Engineer: The target is the zinc-dependent sulfurtransferase SufU: MMDDIYNNRILDFAGNIPRIGILENADAEAVAHSKLCGSKVRIWLKMDGDVITDFAHDVKACALGQASSSIMARHVIGAQASEIRQARDEMLAMLKSDGEGPTGRFEDMRFLKPVKDYKARHASTMLTFDAVVDAIVQIEARRLATAV

The starting design is a 93-residue minibinder: GPLAGLSPASIEELEMEAELGRRNVLYLIEQGAPEEQIRWSAEQAVEMFENQLRFFQRVARAMRELGIGAEDIDSEPDEEDLLALLDRYAASQ

Co-folded model of the target and the binder:
């Protein structure tokens, strides 16, 4: 049964998480957590305009959440805010609505498609997206406040 | 035991968590990862299992106290559904 979510790609991502640490002088910092499993993802983000230019994170999660954070960290640099939002929506649709999963720079998230059958695991795989979107929203709100 | 009163679905989730942790640790060992990384992975696995166990024990107690049987939760509820149940129980105290 677990062999469908236990493939070598998921295990390899979970075992090789890049960009663990903190980011000095980040534009925003955000935390997302799951009360069910106690998973917690903290991220630091820098942006220039709508483009993410730097990223670091601290990950406390099960292997599936570790894999999701690993894929985010590998591809987030150079992404536009709209790409992150779209990938988050596509990830959620993959888990909840039988969607195909993210395309483009985040397409490796599709390796997590079998998680759709394990509803208690959905939140853990979404934390990295929730945290990055939260950080983006913080930066955008600050820009709006200063543009008035 | 510590699993007493948990629904079959909750027990299945805990067994999955334990197996995920075990396989992740074994994978790192097979890849020759540094000892600190293997230890970190094992600590994550134990912590995740313990957090889920405590969470499902809270859910089981809330269901029992509210008179909700396992058959009254037909679908596999996600985290949001279970948190709403716990909030309802807290409000009834």
């Amino acid at each position: 049964m677990m062999d469908d979510i236990y493939n070598n790609r998921i295990l390899d991502f979970a075992g090789n998480i890049p960009r663990i640490g903190i980011l000095e002088n980040a534009d925003a910092e955000a935390v997302a957590h799951s009360k069910l499993c106690g998973s917690k993802v903290r991220i630091w983000l820098k942006m220039d305009g709508d483009v993410i230019t730097d990223f670091a994170h601290d990950v406390k999660a099960c292997a599936l959440g570790q894999a999701s954070s690993s894929i985010m960290a590998r591809h987030v640099i150079g992404a536009q805010a709209s790409e992150i939002r779209q990938a988050r929506d596509e990830m959620l649709a993959m888990l909840k609505s039988d969607g195909e999963g993210p395309t483009g720079r985040f397409e490796d998230m599709r390796f997590l498609k079998p998680v759709k059958d394990y509803k208690a695991r959905h939140a853990s795989t979404m934390l990295t997206f929730d945290a990055v979107v939260d950080a983006i929203v913080q930066i955008e709100a600050r820009r709006l406040a200063t543009a008035v | 035991g510590p699993l007493a009163g948990l629904s079959p679905a909750s027990i299945e989730e805990l067994e999955m968590e334990a197996e995920l942790g075990r396989r992740n640790v074994l994978y790192l060992i097979e890849q020759g990862a540094p000892e600190e990384q293997i230890r970190w992975s094992a600590e994550q696995a134990v912590e995740m299992f313990e957090n889920q166990l405590r969470f499902f024990q809270r859910v089981a107690r809330a269901m029992r106290e509210l008179g909700i049987g396992a058959e009254d939760i037909d679908s596999e509820p996600d985290e949001e559904d279970l948190l709403a149940l716990l909030d309802r129980y807290a409000a009834s105290q």

How does it sit on the target?

Analyst: Helix 1 lies along the target's N-terminal region and reaches its Arg121. Helix 2 crosses the target loops bearing Cys37 and Cys62. The binder's next loop passes target Lys119, and helix 3 meets target Ser34 to Leu36. All structures and binding effects here are computed by a predictive model, not measured.

Engineer: The first round is E19R. What happens?

Analyst: Binder Glu19 rests against target Met2. The replacement is predicted to leave binding about the same. Arginine finds no lasting partner, so the old contact seems dispensable. The starting design stays.

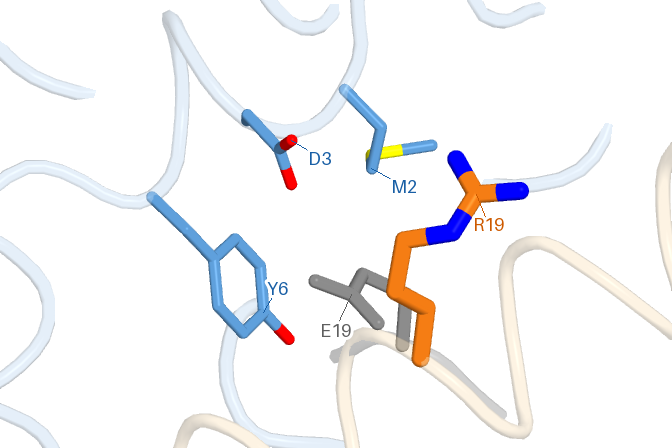
E19R near target Met2, Asp3 and Tyr6, with the old side chain gray, the new one orange and target residues blue. These views use one predicted model apiece and draw its polar contacts as dashes; a bond that most other predictions lack is treated as absent in the text.

Engineer: What about Q52W with D78W?

Analyst: Binder Gln52 touches target Leu36 and Cys37 and hydrogen-bonds to Arg121, while binder Asp78 forms a salt bridge with target Lys96 and touches Lys119. Predicted binding hardly moves, so neither replacement is kept. Both tryptophans reach target Ala120, and the added surface may offset the lost polar bonds.

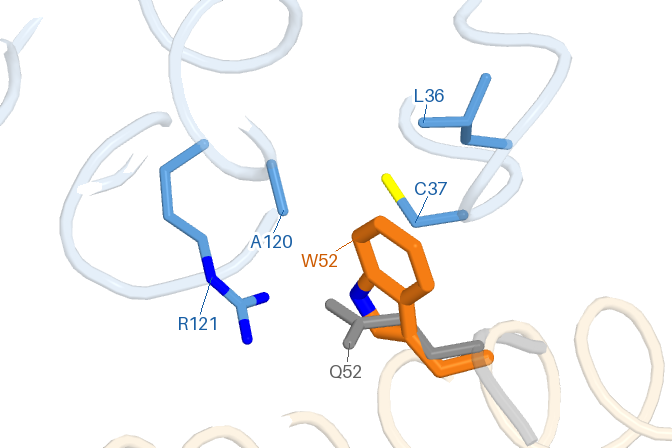
Q52W beside target Leu36, Cys37, Ala120 and Arg121.

Engineer: And L20R with R22Q?

Analyst: Binder Leu20 nestles among target Met2, Tyr6 and Leu64, while binder Arg22 has no regular partner. This pair is predicted to weaken binding and is dropped. The new arginine loses target Leu64 and approaches target Arg121, so a likely cause is positive charge entering a greasy patch beside a like charge.

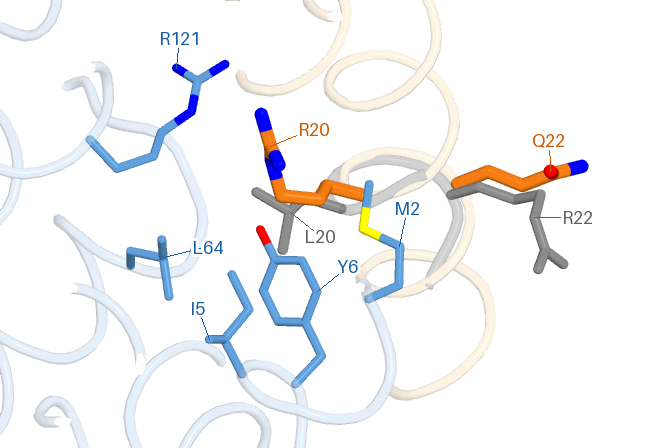
L20R and R22Q with target Met2, Ile5, Tyr6, Leu64 and Arg121.

Engineer: What does E13K do?

Analyst: Binder Glu13 touches target Ala120 and forms a salt bridge with target Arg121. Reversing the charge makes little predicted difference and is not retained. Lysine keeps only the alanine contact, suggesting that the bridge contributes little in this design.

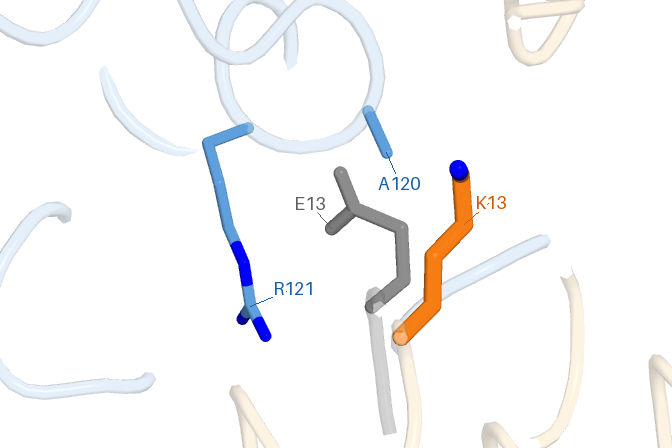
E13K next to target Ala120 and Arg121.

Engineer: How about G21M with P77W?

Analyst: Binder Gly21 makes no consistent target contact, and binder Pro77 only grazes target Lys119. Binding is expected to stay level, so the starting design stands. Neither larger side chain engages the target firmly, which probably explains why.

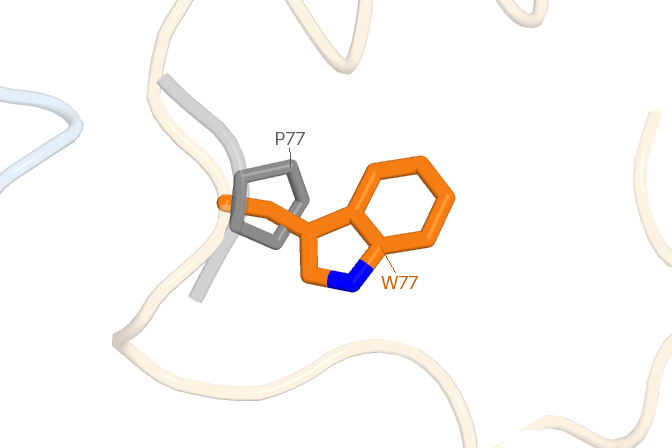
P77W, with no target residue close enough to draw.

Engineer: What comes of E76N with D78S?

Analyst: Binder Glu76 just brushes target Lys119, and binder Asp78 touches that lysine while pairing with target Lys96. The replacements are predicted to strengthen binding greatly, making this the best design so far. Binder Asn76 hydrogen-bonds to the backbone of target Asp117 and Lys119, while binder Ser78 gives up the salt bridge. Binder Pro77 gains a backbone hydrogen bond with target Ala120, binder Asp74 pairs with target Lys119, and binder Phe56 meets target Leu36. Smaller, neutral side chains may let the loop settle against the target backbone, though neither replacement can be credited alone.

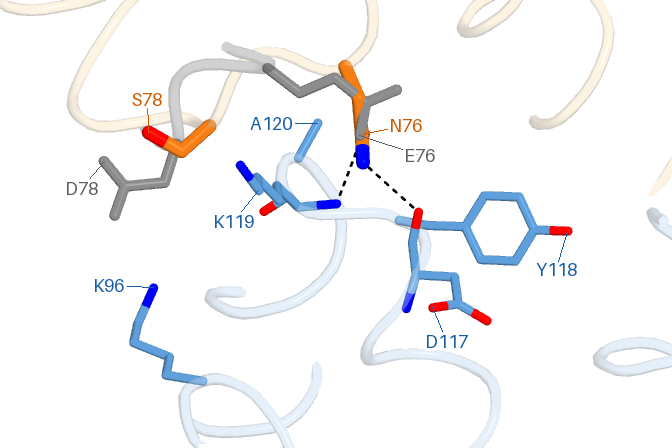
E76N and D78S with target Lys96 and Asp117 to Ala120.

Engineer: On that design, what about E19K with Q52Y?

Analyst: Binder Glu19 now touches target Tyr6, and binder Gln52 still meets target Leu36, Cys37 and Arg121. The prediction is that they weaken binding, so both are discarded. The new residues keep those partners, but the salt bridge to target Lys119 disappears. The bulky tyrosine could be disturbing its surroundings, yet tryptophan was tolerated there, so the cause is unclear.

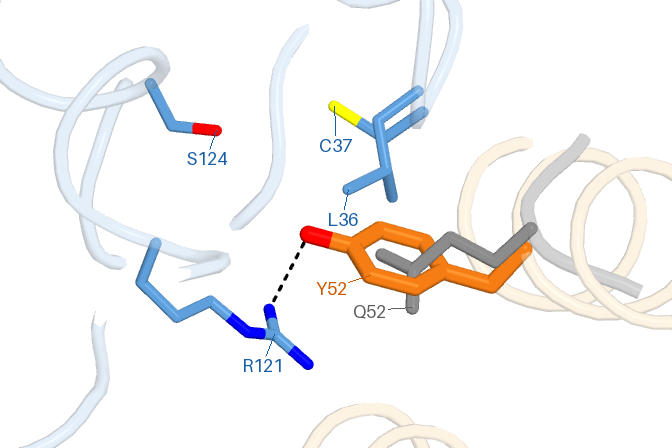
Q52Y among target Leu36, Cys37, Arg121 and Ser124.

Engineer: And E19L with Y27R?

Analyst: Binder Glu19 leans on target Tyr6, while binder Tyr27 touches target Leu11 and hydrogen-bonds to Asp12. Computed binding is essentially unchanged, and the pair is left behind. Leucine preserves the contact with target Tyr6. Arginine touches target Asn8 and Leu11 and forms a salt bridge with Asp12, plausibly an even trade for the hydrogen bond.

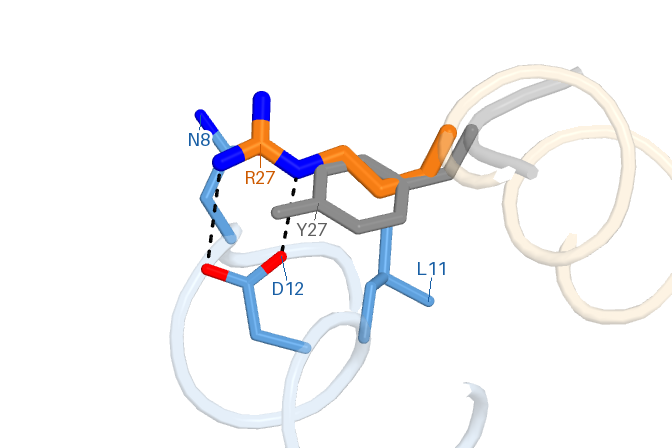
Y27R facing target Asn8, Leu11 and Asp12.

Engineer: How does L20K with E80D fare?

Analyst: Binder Leu20 lies against target Tyr6 and Leu64, and binder Glu80 skims target Lys96. This round is predicted to weaken binding and is set aside. Binder Asp80 has no stable partner. Binder Lys20, like arginine before it, loses target Leu64 and nears target Arg121, again suggesting that this site prefers a hydrophobic side chain to a positive one.

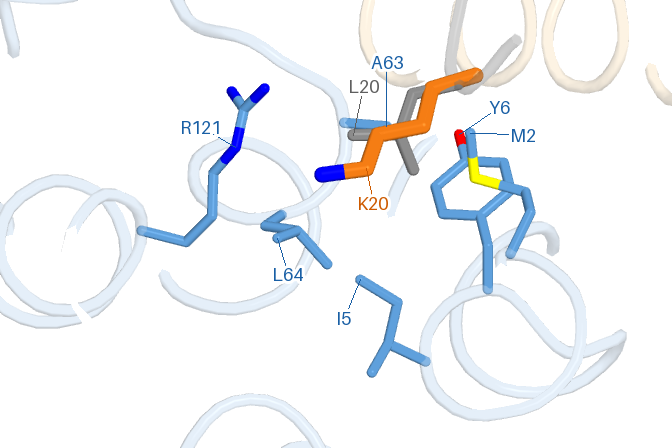
L20K with target Met2, Ile5, Tyr6, Ala63, Leu64 and Arg121.

Engineer: What about E15L with P77M?

Analyst: Binder Glu15 has no persistent target contact, whereas binder Pro77 makes its backbone bond with target Ala120. Together the replacements are expected to weaken binding, so neither stays. Leucine finds no partner, and both that backbone bond and the salt bridge to target Lys119 vanish. Proline's ring restricts the backbone, so it may hold the loop shape that arose with E76N and D78S.

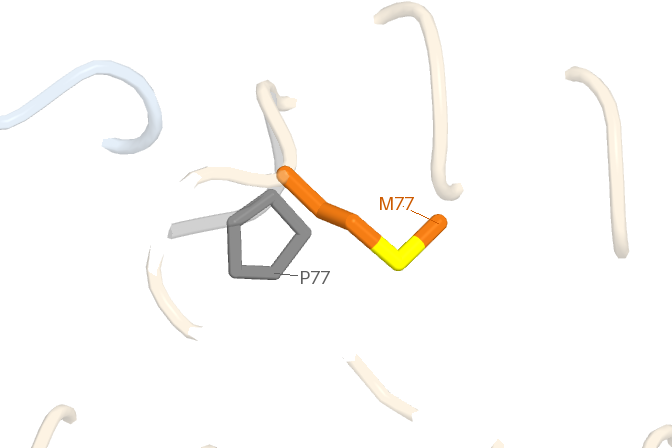
P77M, with no target residue within drawing range.

Engineer: And Q52T with P77A?

Analyst: Binder Gln52 contacts target Leu36, Cys37 and Arg121, and binder Pro77 bonds to target Ala120. The pair is predicted to weaken binding and is not adopted. Threonine retains only target Leu36, and alanine loses the backbone bond. Either loss could be responsible.

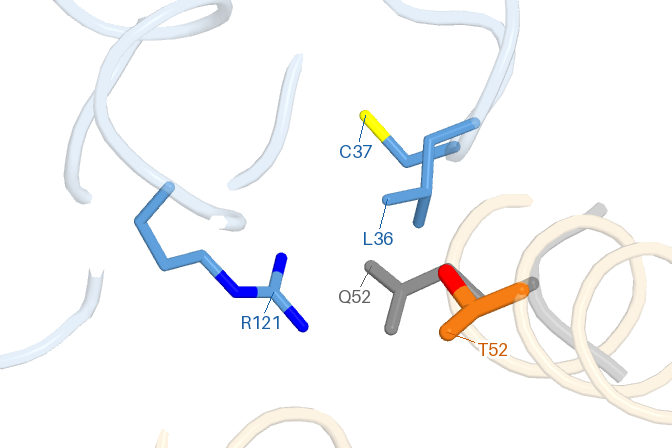
Q52T near target Leu36, Cys37 and Arg121.

Engineer: What does F56Y do?

Analyst: Binder Phe56 sits against target Leu36. Modelled binding holds steady, and phenylalanine stays. Tyrosine makes the same contact, its hydroxyl apparently adding nothing.

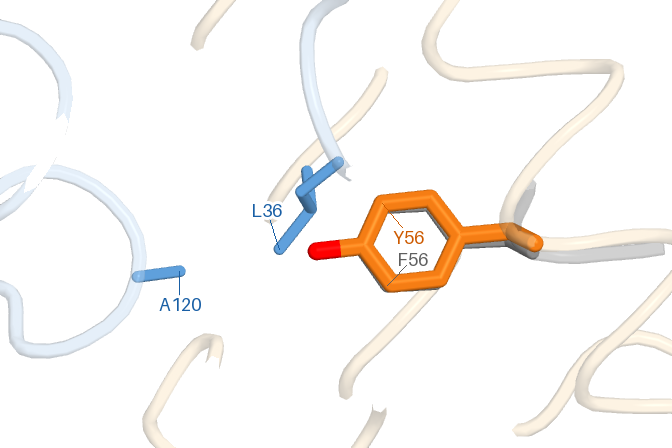
F56Y beside target Leu36 and Ala120.

Engineer: How about E13D with N24V?

Analyst: Binder Glu13 touches target Ala120 and pairs with Arg121, while binder Asn24 touches target Ala63 and hydrogen-bonds to Gln66. These replacements are predicted to strengthen binding, and both enter the best design so far. Aspartate keeps the salt bridge, valine meets target Leu11 and Ala14, and binder Gln37 gains a hydrogen bond to target Asn16. Valine plausibly suits that nonpolar helix face, although its effect is not isolated.

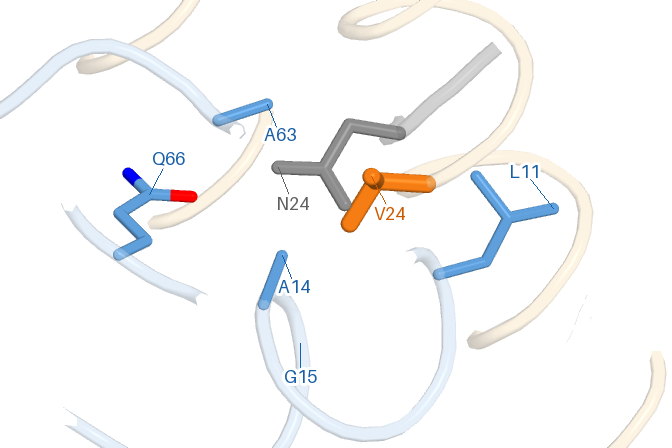
N24V with target Leu11, Ala14, Gly15, Ala63 and Gln66.

Engineer: What follows from N76E with P77F?

Analyst: Binder Asn76 bonds to the backbone of target Asp117 and Lys119, and binder Pro77 to that of target Ala120. Replacing them is predicted to weaken binding, so both remain. Glutamate still touches target Lys119, but phenylalanine makes only glancing contact and the backbone bonds are gone, which probably loosens the loop.

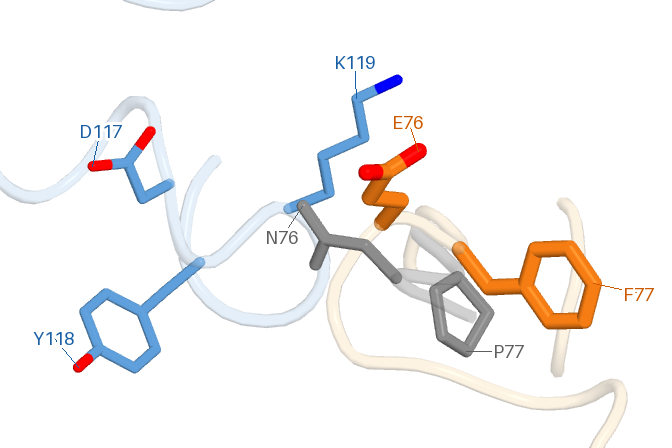
N76E and P77F alongside target Asp117, Tyr118 and Lys119.

Engineer: And Q52S alone?

Analyst: Binder Gln52 lies against target Leu36, Cys37 and Arg121, hydrogen-bonding to the arginine. Serine is predicted to strengthen binding and is carried forward. It keeps the hydrogen bond with less bulk, and binder Met48 now reaches target Cys37. Small size combined with that bond may be what helps: tyrosine bonded but is large, while threonine and tryptophan made no such bond. Those three each came with a second replacement, so the comparison is tentative.

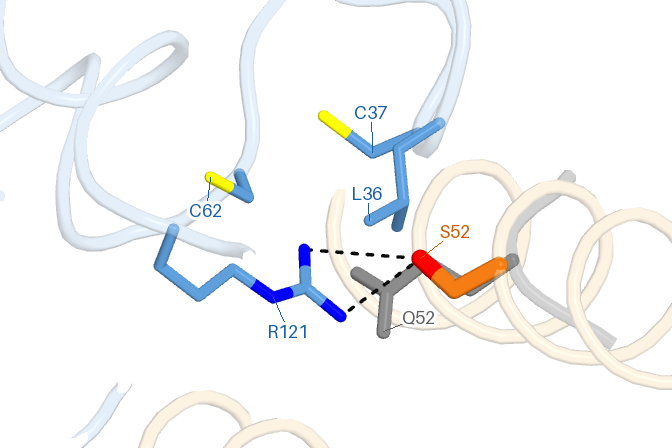
Q52S among target Leu36, Cys37, Cys62 and Arg121.

Engineer: What about M48R with S78E?

Analyst: Binder Met48 covers target Cys37, Ala61 and Cys62, and binder Ser78 touches target Lys119. No real change in binding is predicted, so neither replacement is kept. Arginine hydrogen-bonds to the backbone of target Cys37 and Gly38, and glutamate restores the salt bridge to target Lys96. The new bonds may only repay the cost of stripping water from charged groups.

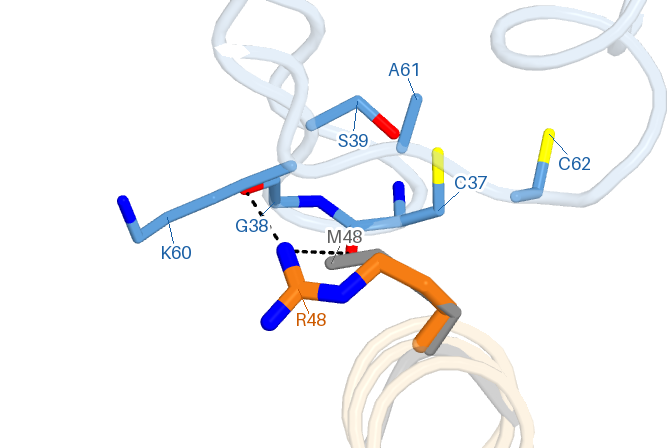
M48R with target Cys37 to Ser39 and Lys60 to Cys62.

Engineer: And E12L with E50I?

Analyst: Binder Glu12 lightly brushes target Tyr118, and binder Glu50 has no lasting target partner. Predicted binding is much the same, and the pair is passed over. The hydrophobic side chains add no contacts, probably because they lie too far from the target.

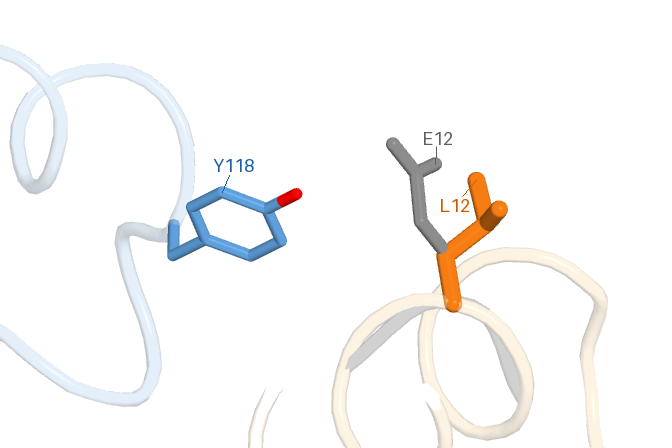
E12L near target Tyr118.

Engineer: Which design comes out best overall?

Analyst: The one carrying E13D, N24V, Q52S, E76N and D78S, which together are predicted to strengthen binding greatly over the start, with a confidently modelled interface: GPLAGLSPASIEDLEMEAELGRRVVLYLIEQGAPEEQIRWSAEQAVEMFENSLRFFQRVARAMRELGIGAEDIDSNPSEEDLLALLDRYAASQ

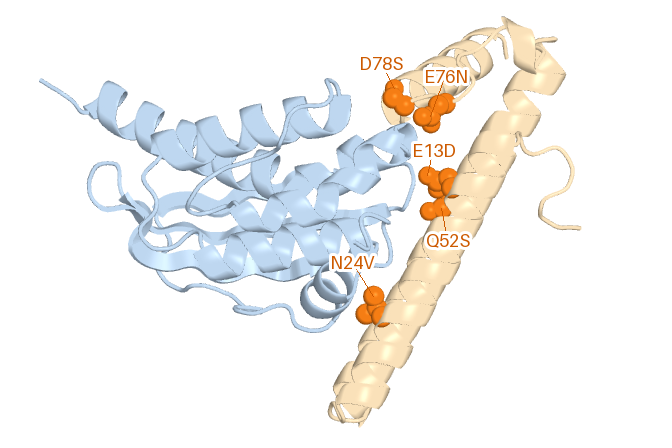
The final complex, with the target pale blue, the binder pale orange and side chains that differ from the start as orange spheres.

Engineer: So what does this target want from a binder?

Analyst: On helix 1, the predictions favor nonpolar side chains at binder positions 20 and 24: leucine against target Tyr6 and Leu64, and valine against target Leu11 and Ala14. Near target Arg121 they favor a small hydrogen-bonding serine at binder position 52. Binder Asp13 pairs with the same arginine, though charge there seemed dispensable earlier. In the binder loop they favor Asn76, Pro77 and Ser78, with the first two bonding to the target backbone. Binder Tyr27, Met48 and Phe56 add contact but appear to tolerate alternatives.

The predictions argue against positive charge at binder position 20 and against replacing binder Pro77 once its backbone bond has formed, though both lessons come from paired replacements. Extra bulk or hydrophobic surface at the edge of the interface brings no expected gain.